User: The target is an HTH hxlR-type domain-containing protein from Bacteroidota.

Target sequence: MSTKIKEHSSNAHNLRVLADHCQVNEVLKSIGPRWKMQILFCISKEVYQFSRLKKVFPSISDQILGKRLCELVKENLTVKNEIPDTVPLQYKYEVTAKGMALLEIVQQLHLWGLKDWNINR

Starting nanobody, numbered sequentially: EVQLLESGGGEVQPGGSLRLSCAASGFTFEYYVMSWYRQAPGKQREWVSTIGALGLTAYAESVKGRFTISRDNAKNTLYLQMSSLRAEDTAVYYCAKTKGGFFPFGGGSSAFDYWGQGTLVTVKP

Predicted structure:
């Protein structure tokens, strides 16, 4: 799959291609997993170690917490750094500039939902 | 236990100003989205304003430009500065805390798990 989308010959073709490539849906899939944005927020508030996050989220399993932290690192929303002089070696997570920008967007989305108390139909 | 205690209500002339406070305890205040709601006699409870955990604010159209929500995380206190008050602002004002903290998704008053007892604001004719 090495070919770029080239010159389009019709509006129907262009609309079908655009419908197949929705970057907004991929962002929503990335931010939607349970706990993920709440963990990112906690890290931004200096709750940056696995053990501390477990205390904030007592119902999250170690497996799910580990998975969310791994996703945040892979997506460059956090970085994982060694805490020097710890035995055994311990790590802390820090929110990147990308992660902070995402948190601002997520907060706007949250406030939009609260402001617009969309009436159940 | 979670407590929200509103104060600062009272009687005021049209065009006047009041500052409401909500003293919060029993939870990590800075983690939570906080809101003001109001309820006039015989009407449904109405959203007024919300402030996010990172400081972003939102307002109902009826109060935008006249009311300012703020928070002091060091004092665990939520504020509502009201100015240019009108008769239709007469209501009991309630402070509310979101469920789950951080970024709970949900709409309307069902997004909140604790409410204060309310403080009465009366704008005289």
């Amino acid at each position: 799959m090495s070919t770029k989308i080239k010159e389009h010959s019709s509006n129907a073709h262009n609309l079908r291609v655009l419908a197949d490539h929705c970057q907004v849906n991929e962002v929503l899939k990335s931010i939607g997993p349970r706990w993920k944005m709440q963990i990112l927020f906690c890290i931004s508030k200096e709750v940056y170690q696995f053990s501390r996050l477990k205390k904030v989220f007592p119902s999250i399993s170690d497996q799910i917490l580990g998975k969310r932290l791994c996703e945040l690192v892979k997506e460059n929303l956090t970085v994982k750094n060694e805490i020097p002089d710890t035995v055994p070696l311990q790590y802390k997570y820090e929110v990147t500039a990308k992660g902070m920008a995402l948190l601002e967007i997520v907060q706007q989305l949250h406030l939009w939902g609260l402001k617009d108390w969309n009436i159940n139909r | 236990e979670v407590q929200l205690l509103e104060s600062g209500g009272g009687e005021v002339q049209p065009g006047g100003s009041l500052r409401l406070s909500c003293a919060a305890s029993g939870f990590t205040f800075e983690y939570y989205v906080m809101s003001w709601y109001r309820q006039a006699p015989g009407k449904q409870r109405e959203w007024v304003s919300t402030i996010g955990a990172l400081g972003l604010t939102a307002y109902a159209e009826s109060v935008k430009g006249r009311f300012t929500i703020s928070r002091d995380n060091a004092k665990n206190t939520l504020y509502l500065q009201m100015s240019s008050l009108r008769a239709e602002d007469t209501a009991v004002y309630y402070c509310a805390k979101t469920k789950g903290g951080f970024f709970p998704f949900g709409g309307g008053s069902s997004a909140f798990d604790y409410w204060g007892q309310g403080t009465l604001v009366t704008v005289k004719p």

All structures and binding effects here are computed, and confirming them would take experiments.

If we introduce G52N, should we expect the binder to improve?

Model: No, expect a decline from the starting design, our first reference. G52, in CDR2, only grazes the target's Q107 and L111. With asparagine there is no reliable predicted pose, so the cause is uncertain, though the spot may lack room for a side chain. G52 stays.

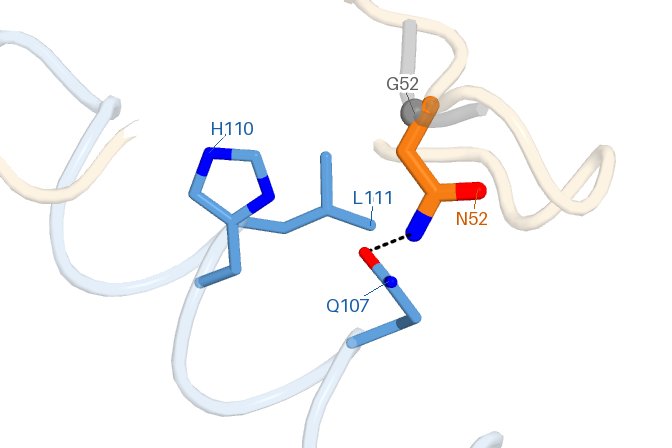
G52N is shown with target Q107, H110 and L111, with the old side chain gray, the new one orange and target residues blue. These views use one predicted model apiece and draw its polar contacts as dashes; the description keeps to bonds found in a majority of the models.

User: Is G55S likely to make the binder stickier toward the target?

Model: No, predicted binding is about unchanged. This CDR2 position goes from brushing target Q107 to forming a backbone hydrogen bond with it. Such a bond need not involve serine's hydroxyl, which may be why the side chain adds little. The reference keeps G55.

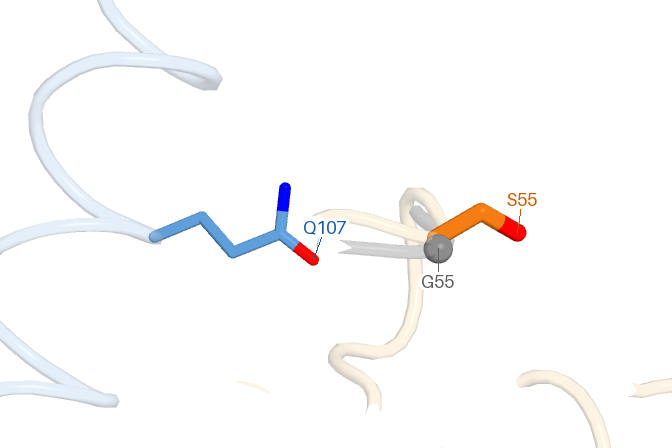
G55S is shown with target Q107.

User: Is A58D a gain-of-affinity change?

Model: Yes, predicted affinity improves. A58, in CDR2, makes only glancing contact with target L111 and K115, whereas aspartate forms a salt bridge with K115. Binder V33 also gains packing against target L111, while binder F112 loses target L114. Pairing opposite charges plausibly drives the gain, and this variant becomes the reference.

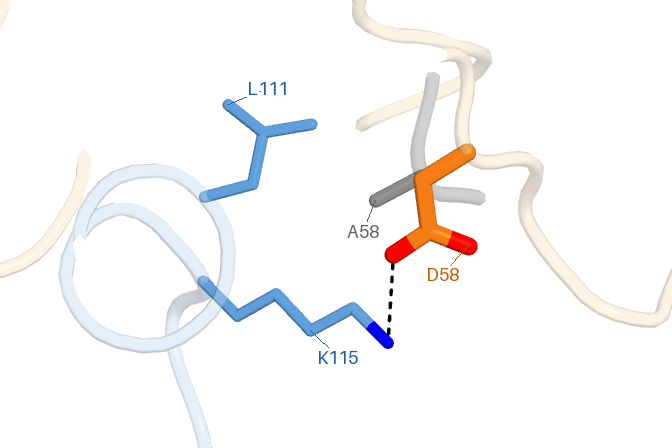
A58D is shown with target L111 and K115.

User: Do Y31F and V33Q together push affinity up or down?

Model: Far down, by the prediction. In the reference, these CDR1 residues both rest on the target, Y31 against F41 and K45, and V33 against H110, L111 and L114. The variant cannot be placed on the target with confidence. Polar glutamine may suit the leucine patch poorly, or the tyrosine hydroxyl may matter, but the effects cannot be separated. Neither change is kept.

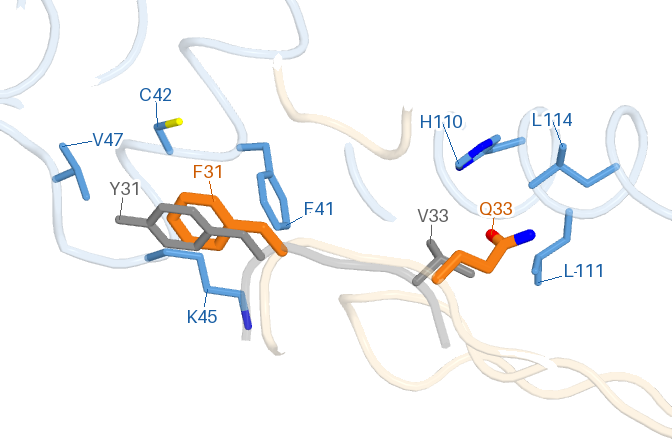
Y31F and V33Q are shown with target F41, C42, K45, V47, H110, L111 and L114.

User: Rate P104Q with G107F as positive, negative or null for affinity.

Model: Positive, the prediction says. In CDR3, P104 packs against target H110, and glutamine replaces that contact with a backbone hydrogen bond. Binder position 107 has no consistent target contact as either glycine or phenylalanine. Removing proline's ring may free the backbone to bond, but neither change is tested alone, so neither can take the credit. Both enter the reference.

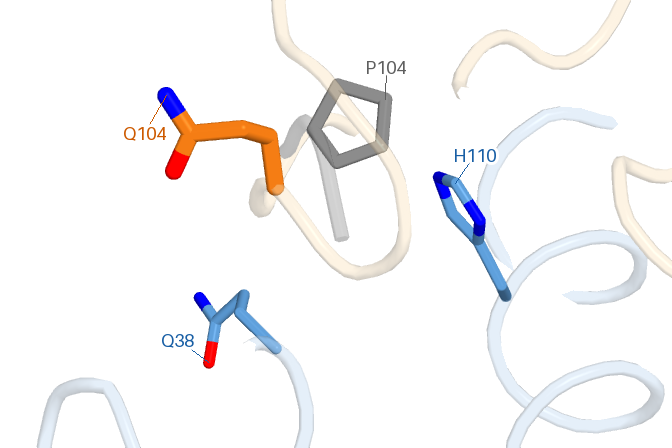
P104Q is shown with target Q38 and H110.

User: Does D58G make this a weaker binder?

Model: Yes, it is predicted to be weaker. Glycine gives up the salt bridge to target K115 and just skims L111. Binder V33 and L54 lose packing on target L111 and Q107 respectively, although binder F112 regains target L114. This supports the idea that the charge pair matters, and D58 stays.

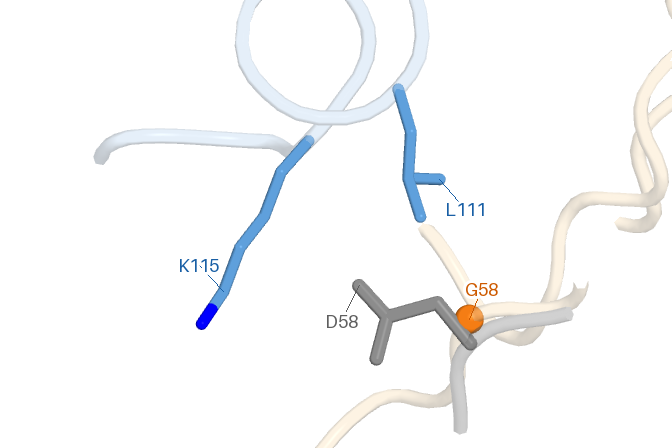
D58G is shown with target L111 and K115.

User: If we introduce A53L, should we expect an improvement?

Model: Yes, improvement is expected. This CDR2 residue still lies against target F41 and now makes a backbone hydrogen bond to Q107. Binder F102 gains target Q38, C42 and V56 while leaving L103, and binder V33 loses target L111. The larger hydrophobic side chain may fit the F41 ring better and help seat CDR3. This variant is the new reference.

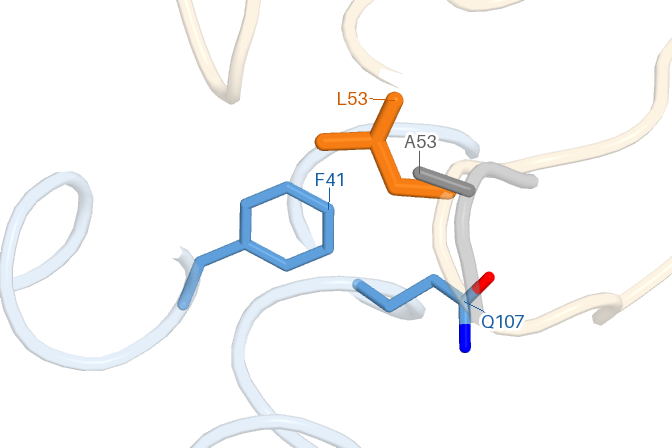
A53L is shown with target F41 and Q107.

User: Is Y31L likely to make the binder stickier?

Model: No, it is predicted to be less sticky. In the current reference, Y31 of CDR1 leans on target F41 and V56. Leucine scarcely reaches F41, and binder F102 also loses target V56. A long, flat aromatic side chain probably spans this surface better than a branched one. Y31 stays.

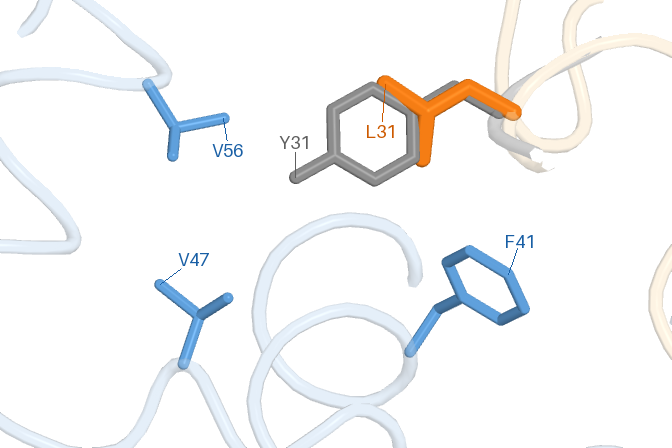
Y31L is shown with target F41, V47 and V56.

User: Is F105T a gain-of-affinity change?

Model: No, computed affinity is about the same. F105, in CDR3, packs against target H110, while threonine only brushes H110 and L114. The ring's contact apparently contributes little, so not every aromatic at an interface is an anchor. The reference keeps F105.

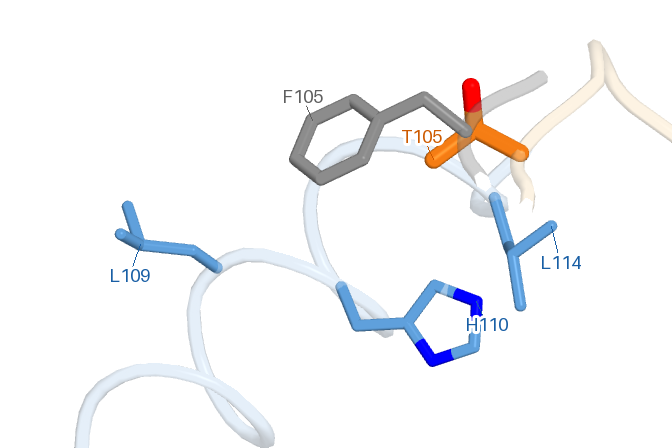
F105T is shown with target L109, H110 and L114.

User: In your view, do L53P and D58A together move affinity up or down?

Model: Down, with a large predicted loss. In CDR2, proline still contacts target F41, but the backbone hydrogen bond shifts from Q107 to K45. Alanine loses the salt bridge to target K115. Binder G55 and L56 also lose their backbone bonds to Q107, and some new packing elsewhere does not appear to compensate. Proline may distort the loop on top of the lost charge pair, though each change's share is unknown. Both are dropped.

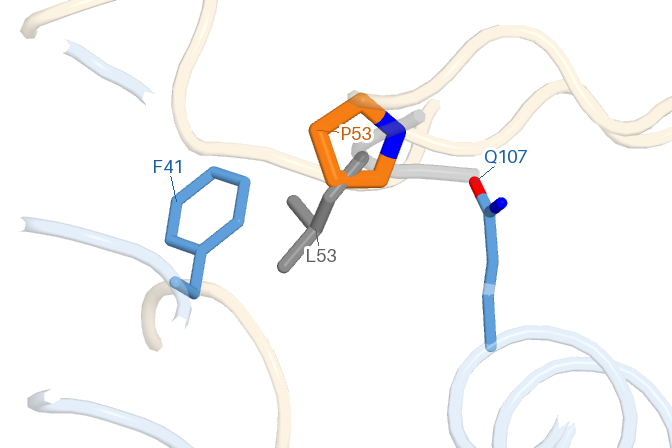
L53P is shown with target F41 and Q107.

User: Would you rate F102N positive, negative or null?

Model: Negative, as modelled. F102, in CDR3, nestles among target Q38, F41, C42, V56 and F57. Asparagine hydrogen-bonds to the backbone of Q38 but packs only against Q38 and F41. Binder F103 loses target M37, while binder G108 gains a backbone bond to target G113. The new bonds seem a poor exchange for a ring filling a largely hydrophobic site. F102 stays.

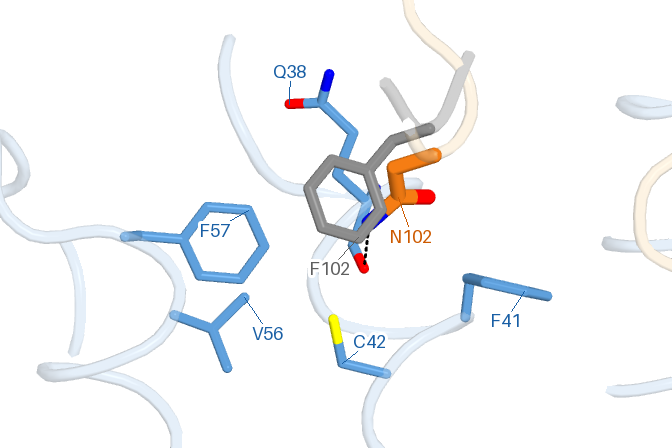
F102N is shown with target Q38, F41, C42, V56 and F57.

User: Does G101R weaken the binder?

Model: No, binding is predicted to be stronger. G101, in CDR3, has no lasting contact with the target, whereas arginine hydrogen-bonds to the backbone of target V56. Its long side chain probably adds a reach that glycine lacks, without displacing other contacts. R101 joins the reference.

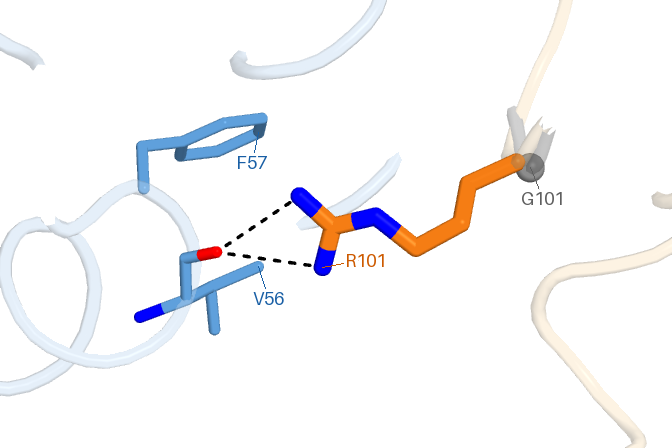
G101R is shown with target V56 and F57.

User: Is T50N likely to make the binder stickier?

Model: No, expect about the same binding. T50, in CDR2, sits against target L111, while asparagine lightly touches L111, L114 and K115. Binder G108 also loses a backbone bond to target L114. These contacts appear to carry little weight, and the reference keeps T50.

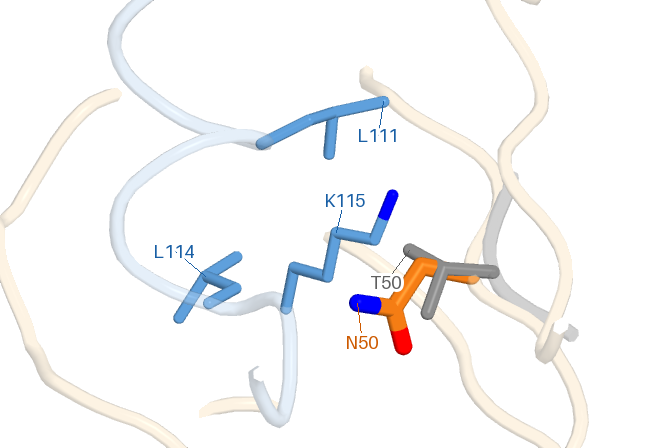
T50N is shown with target L111, L114 and K115.

User: Does L54F bring a gain in affinity?

Model: No, it reduces predicted affinity. L54, in CDR2, packs against target F41, L103 and Q107, with a backbone hydrogen bond to Q107. Phenylalanine keeps all of these and adds target K45 and M100, while binder Y31 shifts from target V56 to F41. The contacts do not explain the decline, though the ring might crowd the site. L54 stays.

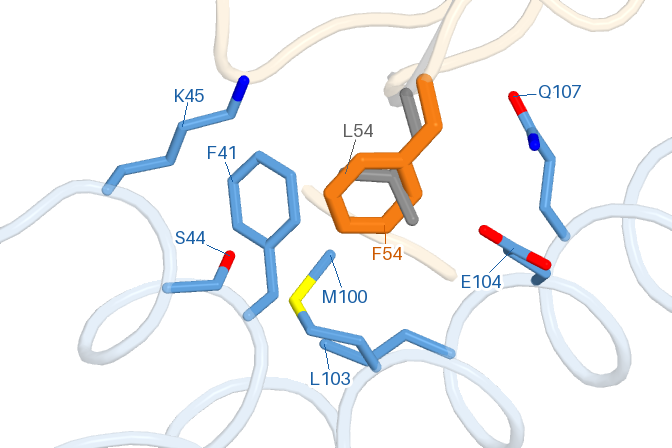
L54F is shown with target F41, S44, K45, M100, L103, E104 and Q107.

User: Which way does L53A push affinity?

Model: Down, according to the prediction. Alanine at this CDR2 position keeps both the contact with target F41 and the backbone bond to Q107. Binder Y31 trades target V56 for F41, and binder F105 gains target H110. Since the hydrogen bond survives, leucine's advantage probably lies in its greater hydrophobic bulk. L53 stays.

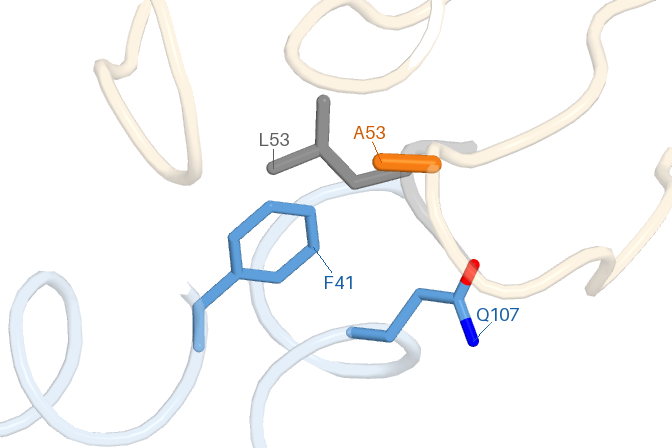
L53A is shown with target F41 and Q107.

User: Which design comes out best, and what does this target want from a binder?

Model: The best carries A53L, A58D, G101R, P104Q and G107F. It is predicted to bind far better than the start, and its interface is modelled with confidence.

Its sequence is: EVQLLESGGGEVQPGGSLRLSCAASGFTFEYYVMSWYRQAPGKQREWVSTIGLLGLTDYAESVKGRFTISRDNAKNTLYLQMSSLRAEDTAVYYCAKTKGRFFQFGFGSSAFDYWGQGTLVTVKP

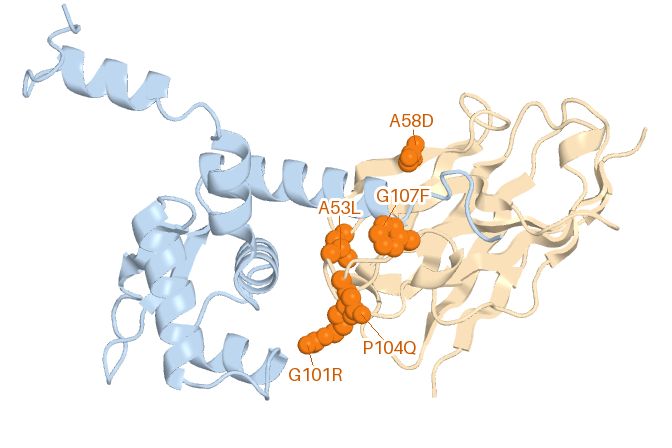
The final complex is shown with the target pale blue, the binder pale orange and side chains that differ from the start as orange spheres.

The predictions favor hydrophobic coverage around target F41 and V56, with aromatic rings at binder positions 31 and 102 and leucines at 53 and 54. Binder F103 also packs broadly there, though no variant tests it. The CDR2 backbone from 53 to 56 hydrogen-bonds to target Q107, and binder V33 rests on target H110 and L114.

They also favor polar groups with definite partners: aspartate at 58 for target K115, and arginine at 101 for the backbone of target V56. Binder Q104 and F107 are supported only as a pair. Positions 50, 55 and 105 tolerate the small polar replacements tried, without benefit.

The predictions argue against removing the charge at 58, shrinking L53, swapping L54 for phenylalanine, losing the ring at 31 or 102, or putting asparagine at 52. The largest predicted losses come from Y31F with V33Q and from L53P with D58A, making those the combinations most worth avoiding.